Side-chain chemistry of a minibinder against a VacJ family lipoprotein

A protein surface that mixes charged and hydrophobic side chains poses a chemical problem: a partner has to displace water from it and repay that cost with contacts of its own. Our example is a largely helical site on a VacJ family lipoprotein from Betaproteobacteria, faced by a 72-residue minibinder. Every structure and outcome here is computed, and none has been confirmed by experiment.

The target sequence is: MRTHLTLIVVAALALTGCATGTNPADPYESFNRGVYKFNDVLDKAVAKPVAQGYEKVMPALGKVMVNNFFSNIDDVVTTLNDLLQLKIRQACSDGVRVIFNSTLGIAGLINVTSRLEKHHEDFGQTLGYWGAGPGPYLMLPILGPSDLRDGAGLAVDTVEGPIGFITPVATRNGLYVAEEINIRAQLLDSEKVMDEATLDRYDFIRNAYLLHRQSMVYDGNPPRQKYDDEGDDPADSPMPTQSGQPAK

The starting binder is: SDYMFKPVTKEIERLVRQIKKAIMNGDISRLRELFKKVDKLYKKVKKMEGYEPFAIILKMILKELEKILKAN

A model of the two together, with the target as the first chain:
């Protein structure tokens, strides 16, 4: 009886992450926790309040249209990475999404391809498809959870993405800020749940990121036979400063 | 977005509080019951568009509960 109670109390501490904080994929944990603390301060001071304001004042239709716009931009990057992974049928489906949403959907504001499954492919996944391992877990300043492979992939996707080609600097940077606000706002509710579930927020976010990226790269590649699936669910659900989920 | 997320958010918060209470009371039978409830919710949420962060959180909770229940 008392031995079982002692084990349960120790397990409760493990549920908080304190007793199970060791992860071989995180050899730079002390550095990463420092960067996480910086990102958390920035989030609480700026990103979270801005996202909360956006959620409060933006009408529901406007939020849907903003999300559809950035989802269409993500479909461009996804289509390119489909081709780099030799996923030709998926590339055709994702390319059709881009063409129809950009034209009939008024630059992506309206999703007219809800019958086509949304995929997410990024250059980190492309590198993993061709055999590159993720390397060590790495918390990026401002950008959030990552690893060596996927951080390099994010840099490539950002430079090669449609927003990166916009000539006026103010417009380009404004779109990046708008994208981050949209992403951070969509995570406000899940953040509340995460905070209820753990005392060690860093450990939780790291393990959630690793689990999610493994699923995307190694276990969750879409089958080529999903032409009839509804593809509007982004596999790369938005994350605040990308904490706990890869950039999508 | 609040209309779709509120029921899932509240249910997960409720389950987490119940899990913490069962852990503090040493109620293994209750933990097994709660594991089944979380697993059922995970399988439902995993299929819902836009709910991936919640699905990830639920899967993390299931893994921790599995460790606790295996030890007992």
């Amino acid at each position: 009886m008392r031995t079982h109670l002692t084990l349960i109390v120790v397990a409760a501490l493990a549920l908080t992450g304190c007793a199970t904080g060791t992860n071989p994929a995180d050899p730079y944990e002390s550095f990463n926790r420092g960067v996480y603390k910086f990102n958390d301060v920035l989030d609480k001071a700026v990103a979270k309040p801005v996202a909360q304001g956006y959620e409060k004042v933006m009408p529901a239709l406007g939020k849907v249209m903003v999300n559809n716009f950035f989802s269409n931009i993500d479909d461009v990057v996804t289509t390119l990475n489909d081709l780099l992974q030799l996923k030709i049928r998926q590339a055709c489906s994702d390319g059709v999404r881009v063409i129809f949403n950009s034209t009939l959907g008024i630059a992506g504001l309206i999703n007219v391809t809800s019958r086509l499954e949304k995929h997410h492919e990024d250059f980190g996944q492309t590198l993993g498809y061709w055999g590159a391992g993720p390397g060590p877990y790495l918390m990026l300043p401002i950008l959030g959870p990552s690893d060596l492979r996927d951080g390099a992939g994010l840099a490539v996707d950002t430079v090669e993405g449609p927003i990166g080609f916009i000539t006026p600097v103010a417009t380009r940077n404004g779109l990046y800020v708008a994208e981050e606000i949209n992403i951070r706002a969509q995570l406000l509710d899940s953040e509340k749940v995460m905070d209820e579930a753990t005392l060690d927020r860093y450990d939780f976010i790291r393990n959630a990121y690793l689990l999610h990226r493994q699923s995307m790269v190694y276990d969750g590649n879409p089958p080529r036979q999903k032409y009839d699936d509804e593809g509007d669910d982004p596999a790369d659900s938005p994350m605040p400063t990308q904490s706990g989920q890869p950039a999508k | 977005s609040d209309y779709m997320f509120k029921p899932v958010t509240k249910e997960i918060e409720r389950l987490v509080r119940q899990i913490k209470k069962a852990i503090m009371n040493g109620d293994i039978s209750r933990l097994r019951e709660l594991f089944k409830k979380v697993d059922k919710l995970y399988k439902k949420v995993k299929k819902m568009e836009g709910y991936e962060p919640f699905a990830i959180i639920l899967k993390m909770i299931l893994k921790e509960l599995e460790k606790i229940l295996k030890a007992n």

At the outset, the binder's first helix lies against target V193 and E196, while its third helix covers target S190, V193, F204, A208 and their neighbors. We compare each step with the best design so far, which we call the reference.

We begin with F5R in the first helix, which is predicted to favor binding. Both side chains only graze target Q186 and D189, but the pose shifts: binder K6 gains a salt bridge to target D189, and binder I23 meets target L15. The benefit may therefore be indirect. This variant becomes the reference.

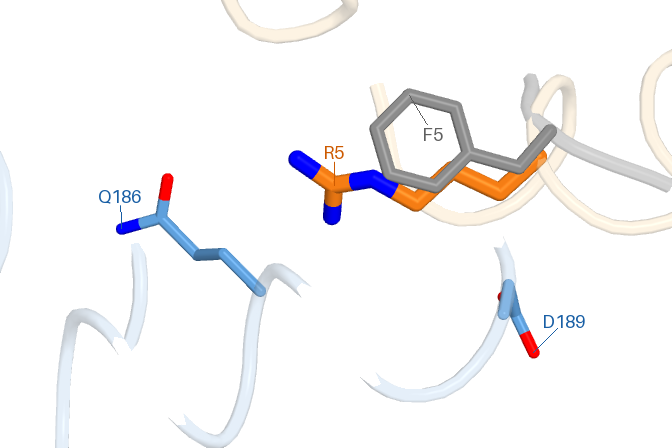
F5R beside target Q186 and D189, with the old side chain in gray, the new one in orange and target residues in blue. Throughout, dashed lines are the polar contacts of just the one model drawn; a bond that most other predictions lack is treated as absent in the text.

Next comes K20Y/I57K, and the result is a far looser predicted binder. In the reference, binder K20 hydrogen-bonds to the backbone of target E196, and binder I57 rests on target S190, V193 and F204. The variant cannot be placed reliably. Burying a charge at position 57 is a plausible cause, though we cannot separate the two mutations. Neither is kept.

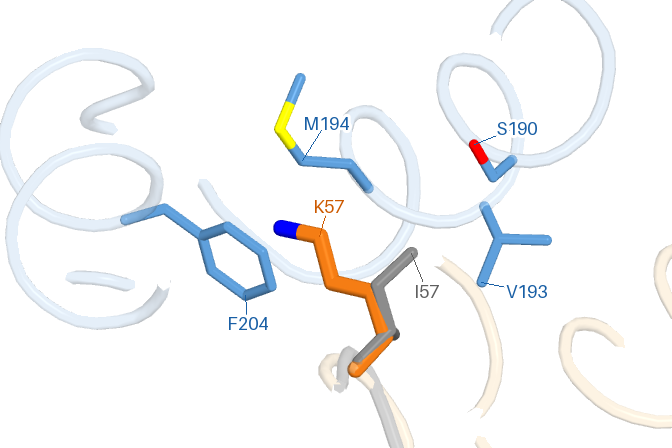
I57K laid onto the earlier pose, with target S190, V193, M194 and F204.

The predicted outcome of I19V is no real change in binding. This first-helix isoleucine only brushes target L15, and valine makes no lasting contact. Elsewhere, binder R17 gains packing on target E196, while binder K6, T9 and K20 lose contacts. We keep the reference.

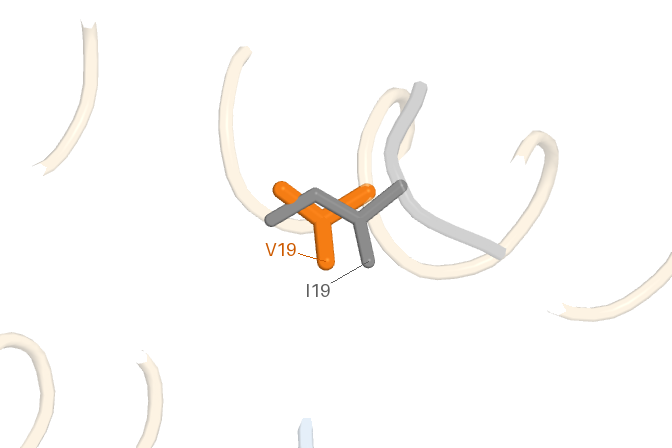
I19V, with the old binder laid onto the new pose and no target residue near enough to draw.

If we make F54V/E64K, binding is expected to be poorer. In the third helix of the reference, F54 covers target D189, S190 and V193, and E64 leans on target L15. The variant has no dependable pose, so either the smaller side chain or the reversed charge could be responsible. We drop both.

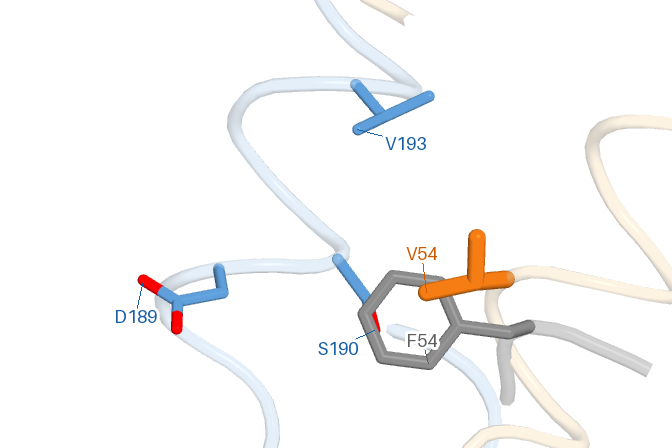
F54V with target D189, S190 and V193.

E64V on its own disfavors binding in the model. Valine gives up the contact with target L15, and binder I23 comes away from target A12 and L15. Glutamate may help hold this arrangement, and it stays.

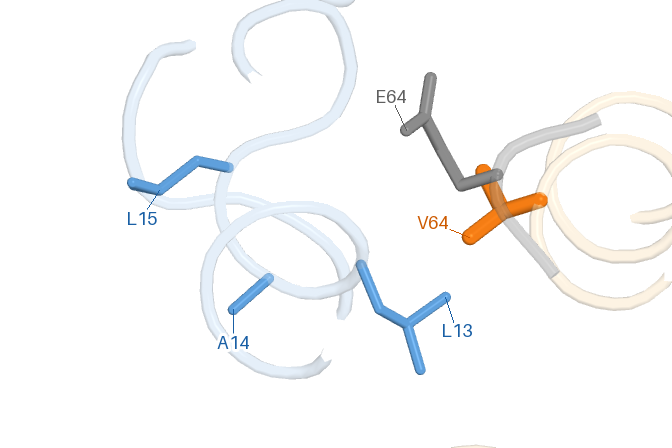
E64V with target L13, A14 and L15.

Now we evaluate I23R/A71L, which is predicted to bind about as tightly as the reference. Binder I23 lies against target I8, A11, A12 and L15, and binder A71 skims target L7. Neither replacement holds a contact, and binder I68 leaves target A11. Packing on the target's N-terminal stretch thus seems dispensable, which makes it a doubtful explanation for the preceding loss. The reference stands.

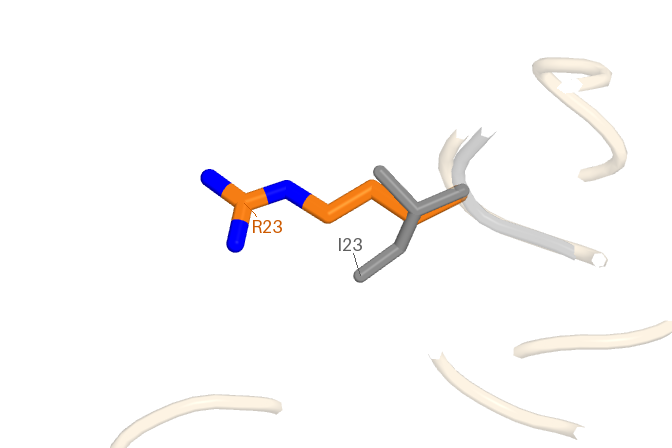
I23R, with the old binder laid onto the new pose and no target residue in drawing range.

The outcome of E13I is a large gain in predicted binding. The binder's glutamate, in the first helix, sits against target E196, acid beside acid. Isoleucine reaches target K192 and V193 as well as E196, probably replacing repulsion with hydrophobic packing. As the pose adjusts, binder K20 gains a salt bridge to target E196, and binder K6 and R17 settle against target D189 and E196, respectively, although binder I23 leaves target A12 and L15. We carry E13I forward.

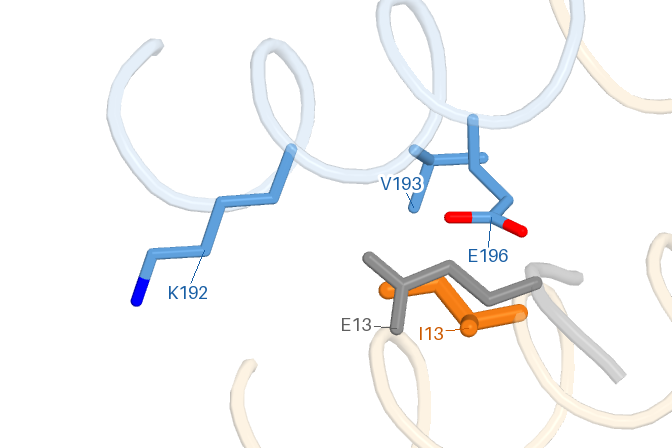
E13I with target K192, V193 and E196.

If we then make I13L/F35K, computed binding is comparable. Leucine retains target V193 and E196 but misses K192, while binder position 35, in the second helix, has no stable contact either way. Binder T9 and F54 slip off target V193, and binder K63 meets target L211. Position 13 apparently accepts either aliphatic side chain. We stay with the reference.

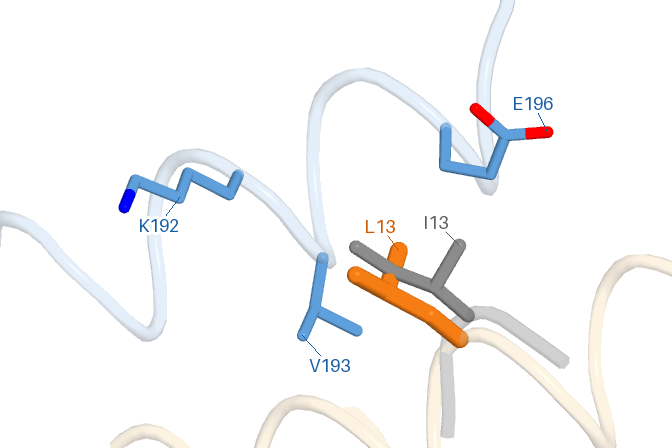
I13L with target K192, V193 and E196.

The pair I12M/K46Y is predicted to favor binding. Methionine in the first helix lies on target V193, as isoleucine does, while tyrosine in the second helix forfeits lysine's hydrogen bond to the backbone of target G231. Binder T9 gains target D189, while binder R5 loses target Q186 and binder F54 loses target V193. Flexible methionine might fit better, but this step alone cannot assign credit. Both mutations enter the reference.

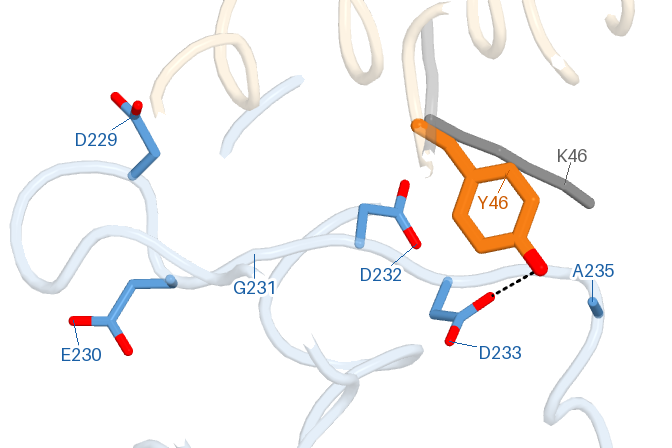
K46Y with target D229, E230, G231, D232, D233 and A235.

We turn to K47Y/M60F, and the modelled binder is about as tight as the reference. Binder position 47 makes no persistent contact in either form. Phenylalanine at position 60 keeps methionine's contacts with target F204, N207 and A208 and adds L211, but binder I57 loses target V193. These changes may cancel, and neither mutation is retained.

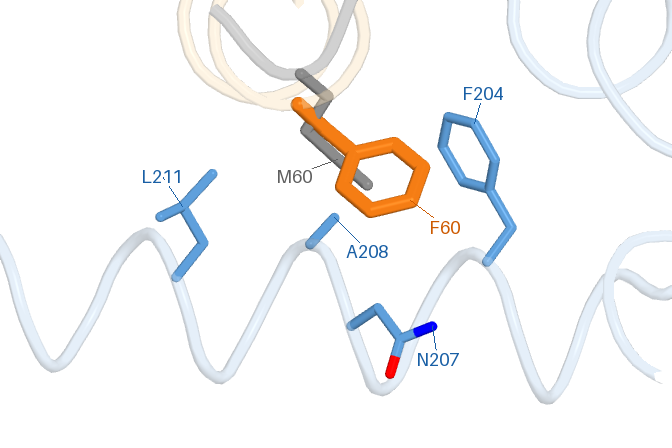
M60F with target F204, N207, A208 and L211.

The computed outcome of M24A is essentially unchanged binding. Neither side chain at this first-helix position engages the target consistently, so there seems little to lose by shortening it. The reference keeps methionine.

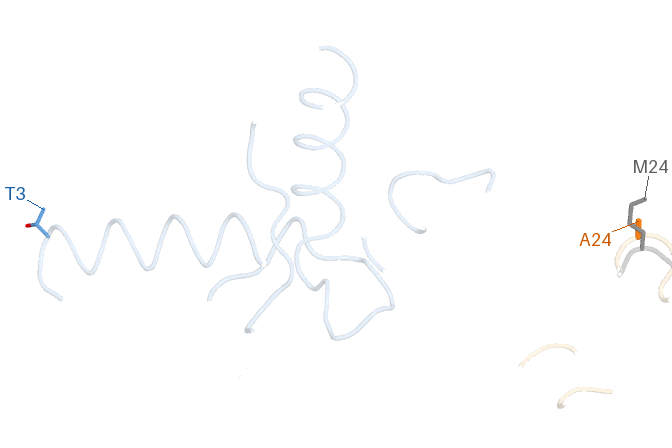
M24A with target T3.

If we make M24A/Y46K, binding is again expected to be comparable. Neither position holds a target contact, and the restored lysine does not recover its hydrogen bond. Since M24A alone is neutral, tyrosine appears to add little, which points to I12M as the likelier source of the earlier gain. The reference is unchanged.

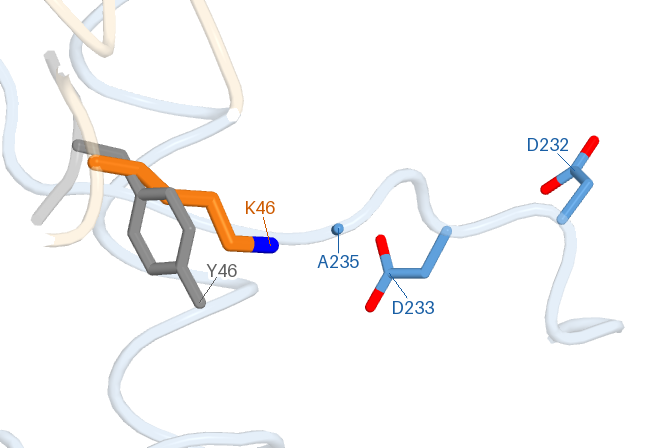
Y46K with target D232, D233 and A235.

K59T, in the third helix, has a neutral influence on predicted binding. Threonine preserves the packing on target L211 and also touches target R224. Lysine's length and charge seem unnecessary here, but with no clear gain we leave it in place.

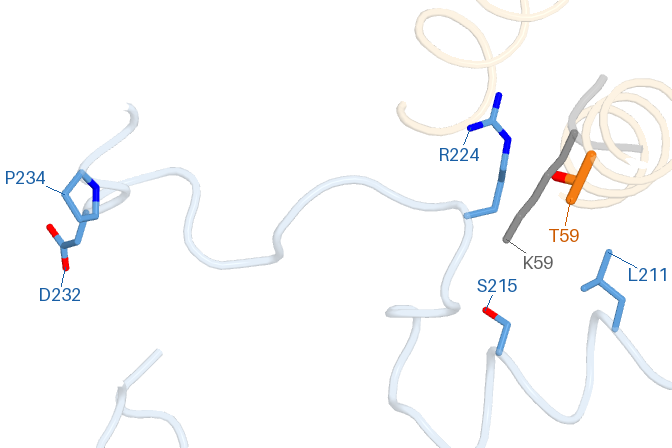
K59T with target L211, S215, R224, D232 and P234.

Consider R17K/K59R, which gives a binder predicted to be about as tight as the reference. Lysine at binder position 17 still lies against target E196 but lacks arginine's salt bridge. Arginine at position 59 keeps target L211 and adds Y227. The effects may be small or may offset each other, and we adopt neither.

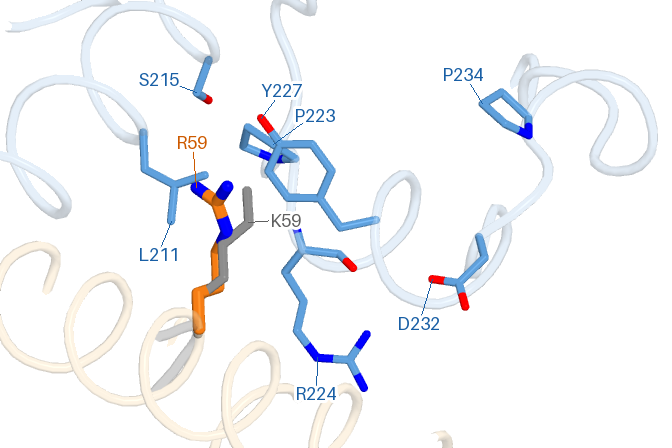
K59R with nearby target residues, including L211, R224 and Y227.

The outcome of I56V is no appreciable change in modelled binding. Valine is a carbon smaller yet still reaches target A208 and H212 from the third helix, which probably explains the tolerance. Binder R5 also regains target Q186. We retain isoleucine.

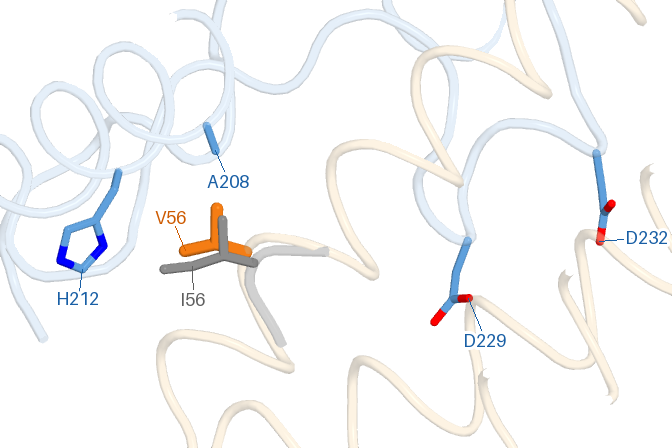
I56V with target A208, H212, D229 and D232.

If we make Y42R/F54N, binding is predicted to be far poorer. Arginine in the second helix forms a salt bridge to target D236, where tyrosine has no regular partner. Asparagine exchanges phenylalanine's packing on target D189 and S190 for a hydrogen bond to S190, and binder K6 loses its packing on target D189. The new polar contacts may fail to repay the loss of the aromatic ring. Both variants that replace F54 fare worse, although each carries a second mutation. We reject the pair.

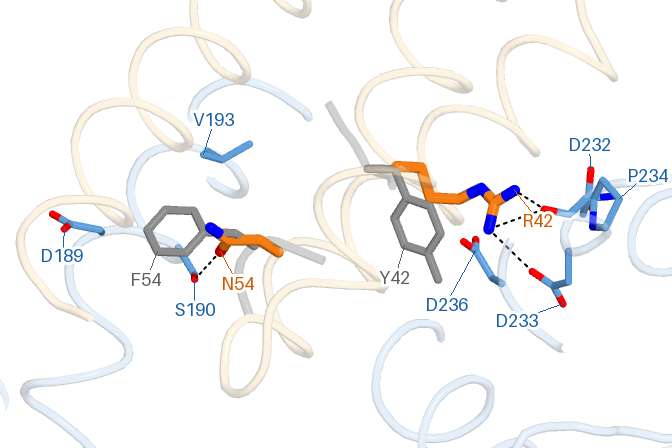
F54N and Y42R with nearby target residues, including D189, S190, V193 and D236.

The best design overall carries F5R/I12M/E13I/K46Y. Its interface is modelled with confidence, and its predicted binding is far better than that of the start.

Its sequence is: SDYMRKPVTKEMIRLVRQIKKAIMNGDISRLRELFKKVDKLYKKVYKMEGYEPFAIILKMILKELEKILKAN

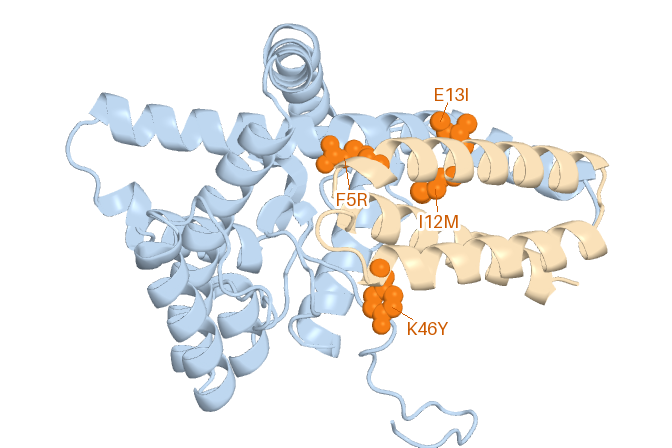
The final complex, with the target in pale blue, the binder in pale orange and side chains that differ from the start as orange spheres.

So what does this target want? On the binder's first helix, the predictions favor hydrophobic side chains facing target V193: methionine at 12 and isoleucine or leucine at 13. Around them they favor basic residues, with binder R5 bridging to target E55, binder K6 to target D189, and binder R17 and K20 to target E196.

On the third helix, they favor keeping binder F54 over target D189 and S190, and binder I57 against target V193 and F204. Nonpolar residues at binder positions 56 and 60 cover target A208 and its neighbors with some freedom of size, and position 59 is more permissive still. The predictions argue against an acid at binder position 13 and valine at 64 and, less certainly because the mutations come in pairs, against a charge at 57 or a small or polar residue at 54. Extra contacts with the target's C-terminal tail bring no evident gain, so the predictions favor preserving the hydrophobic center and matching the charges around it.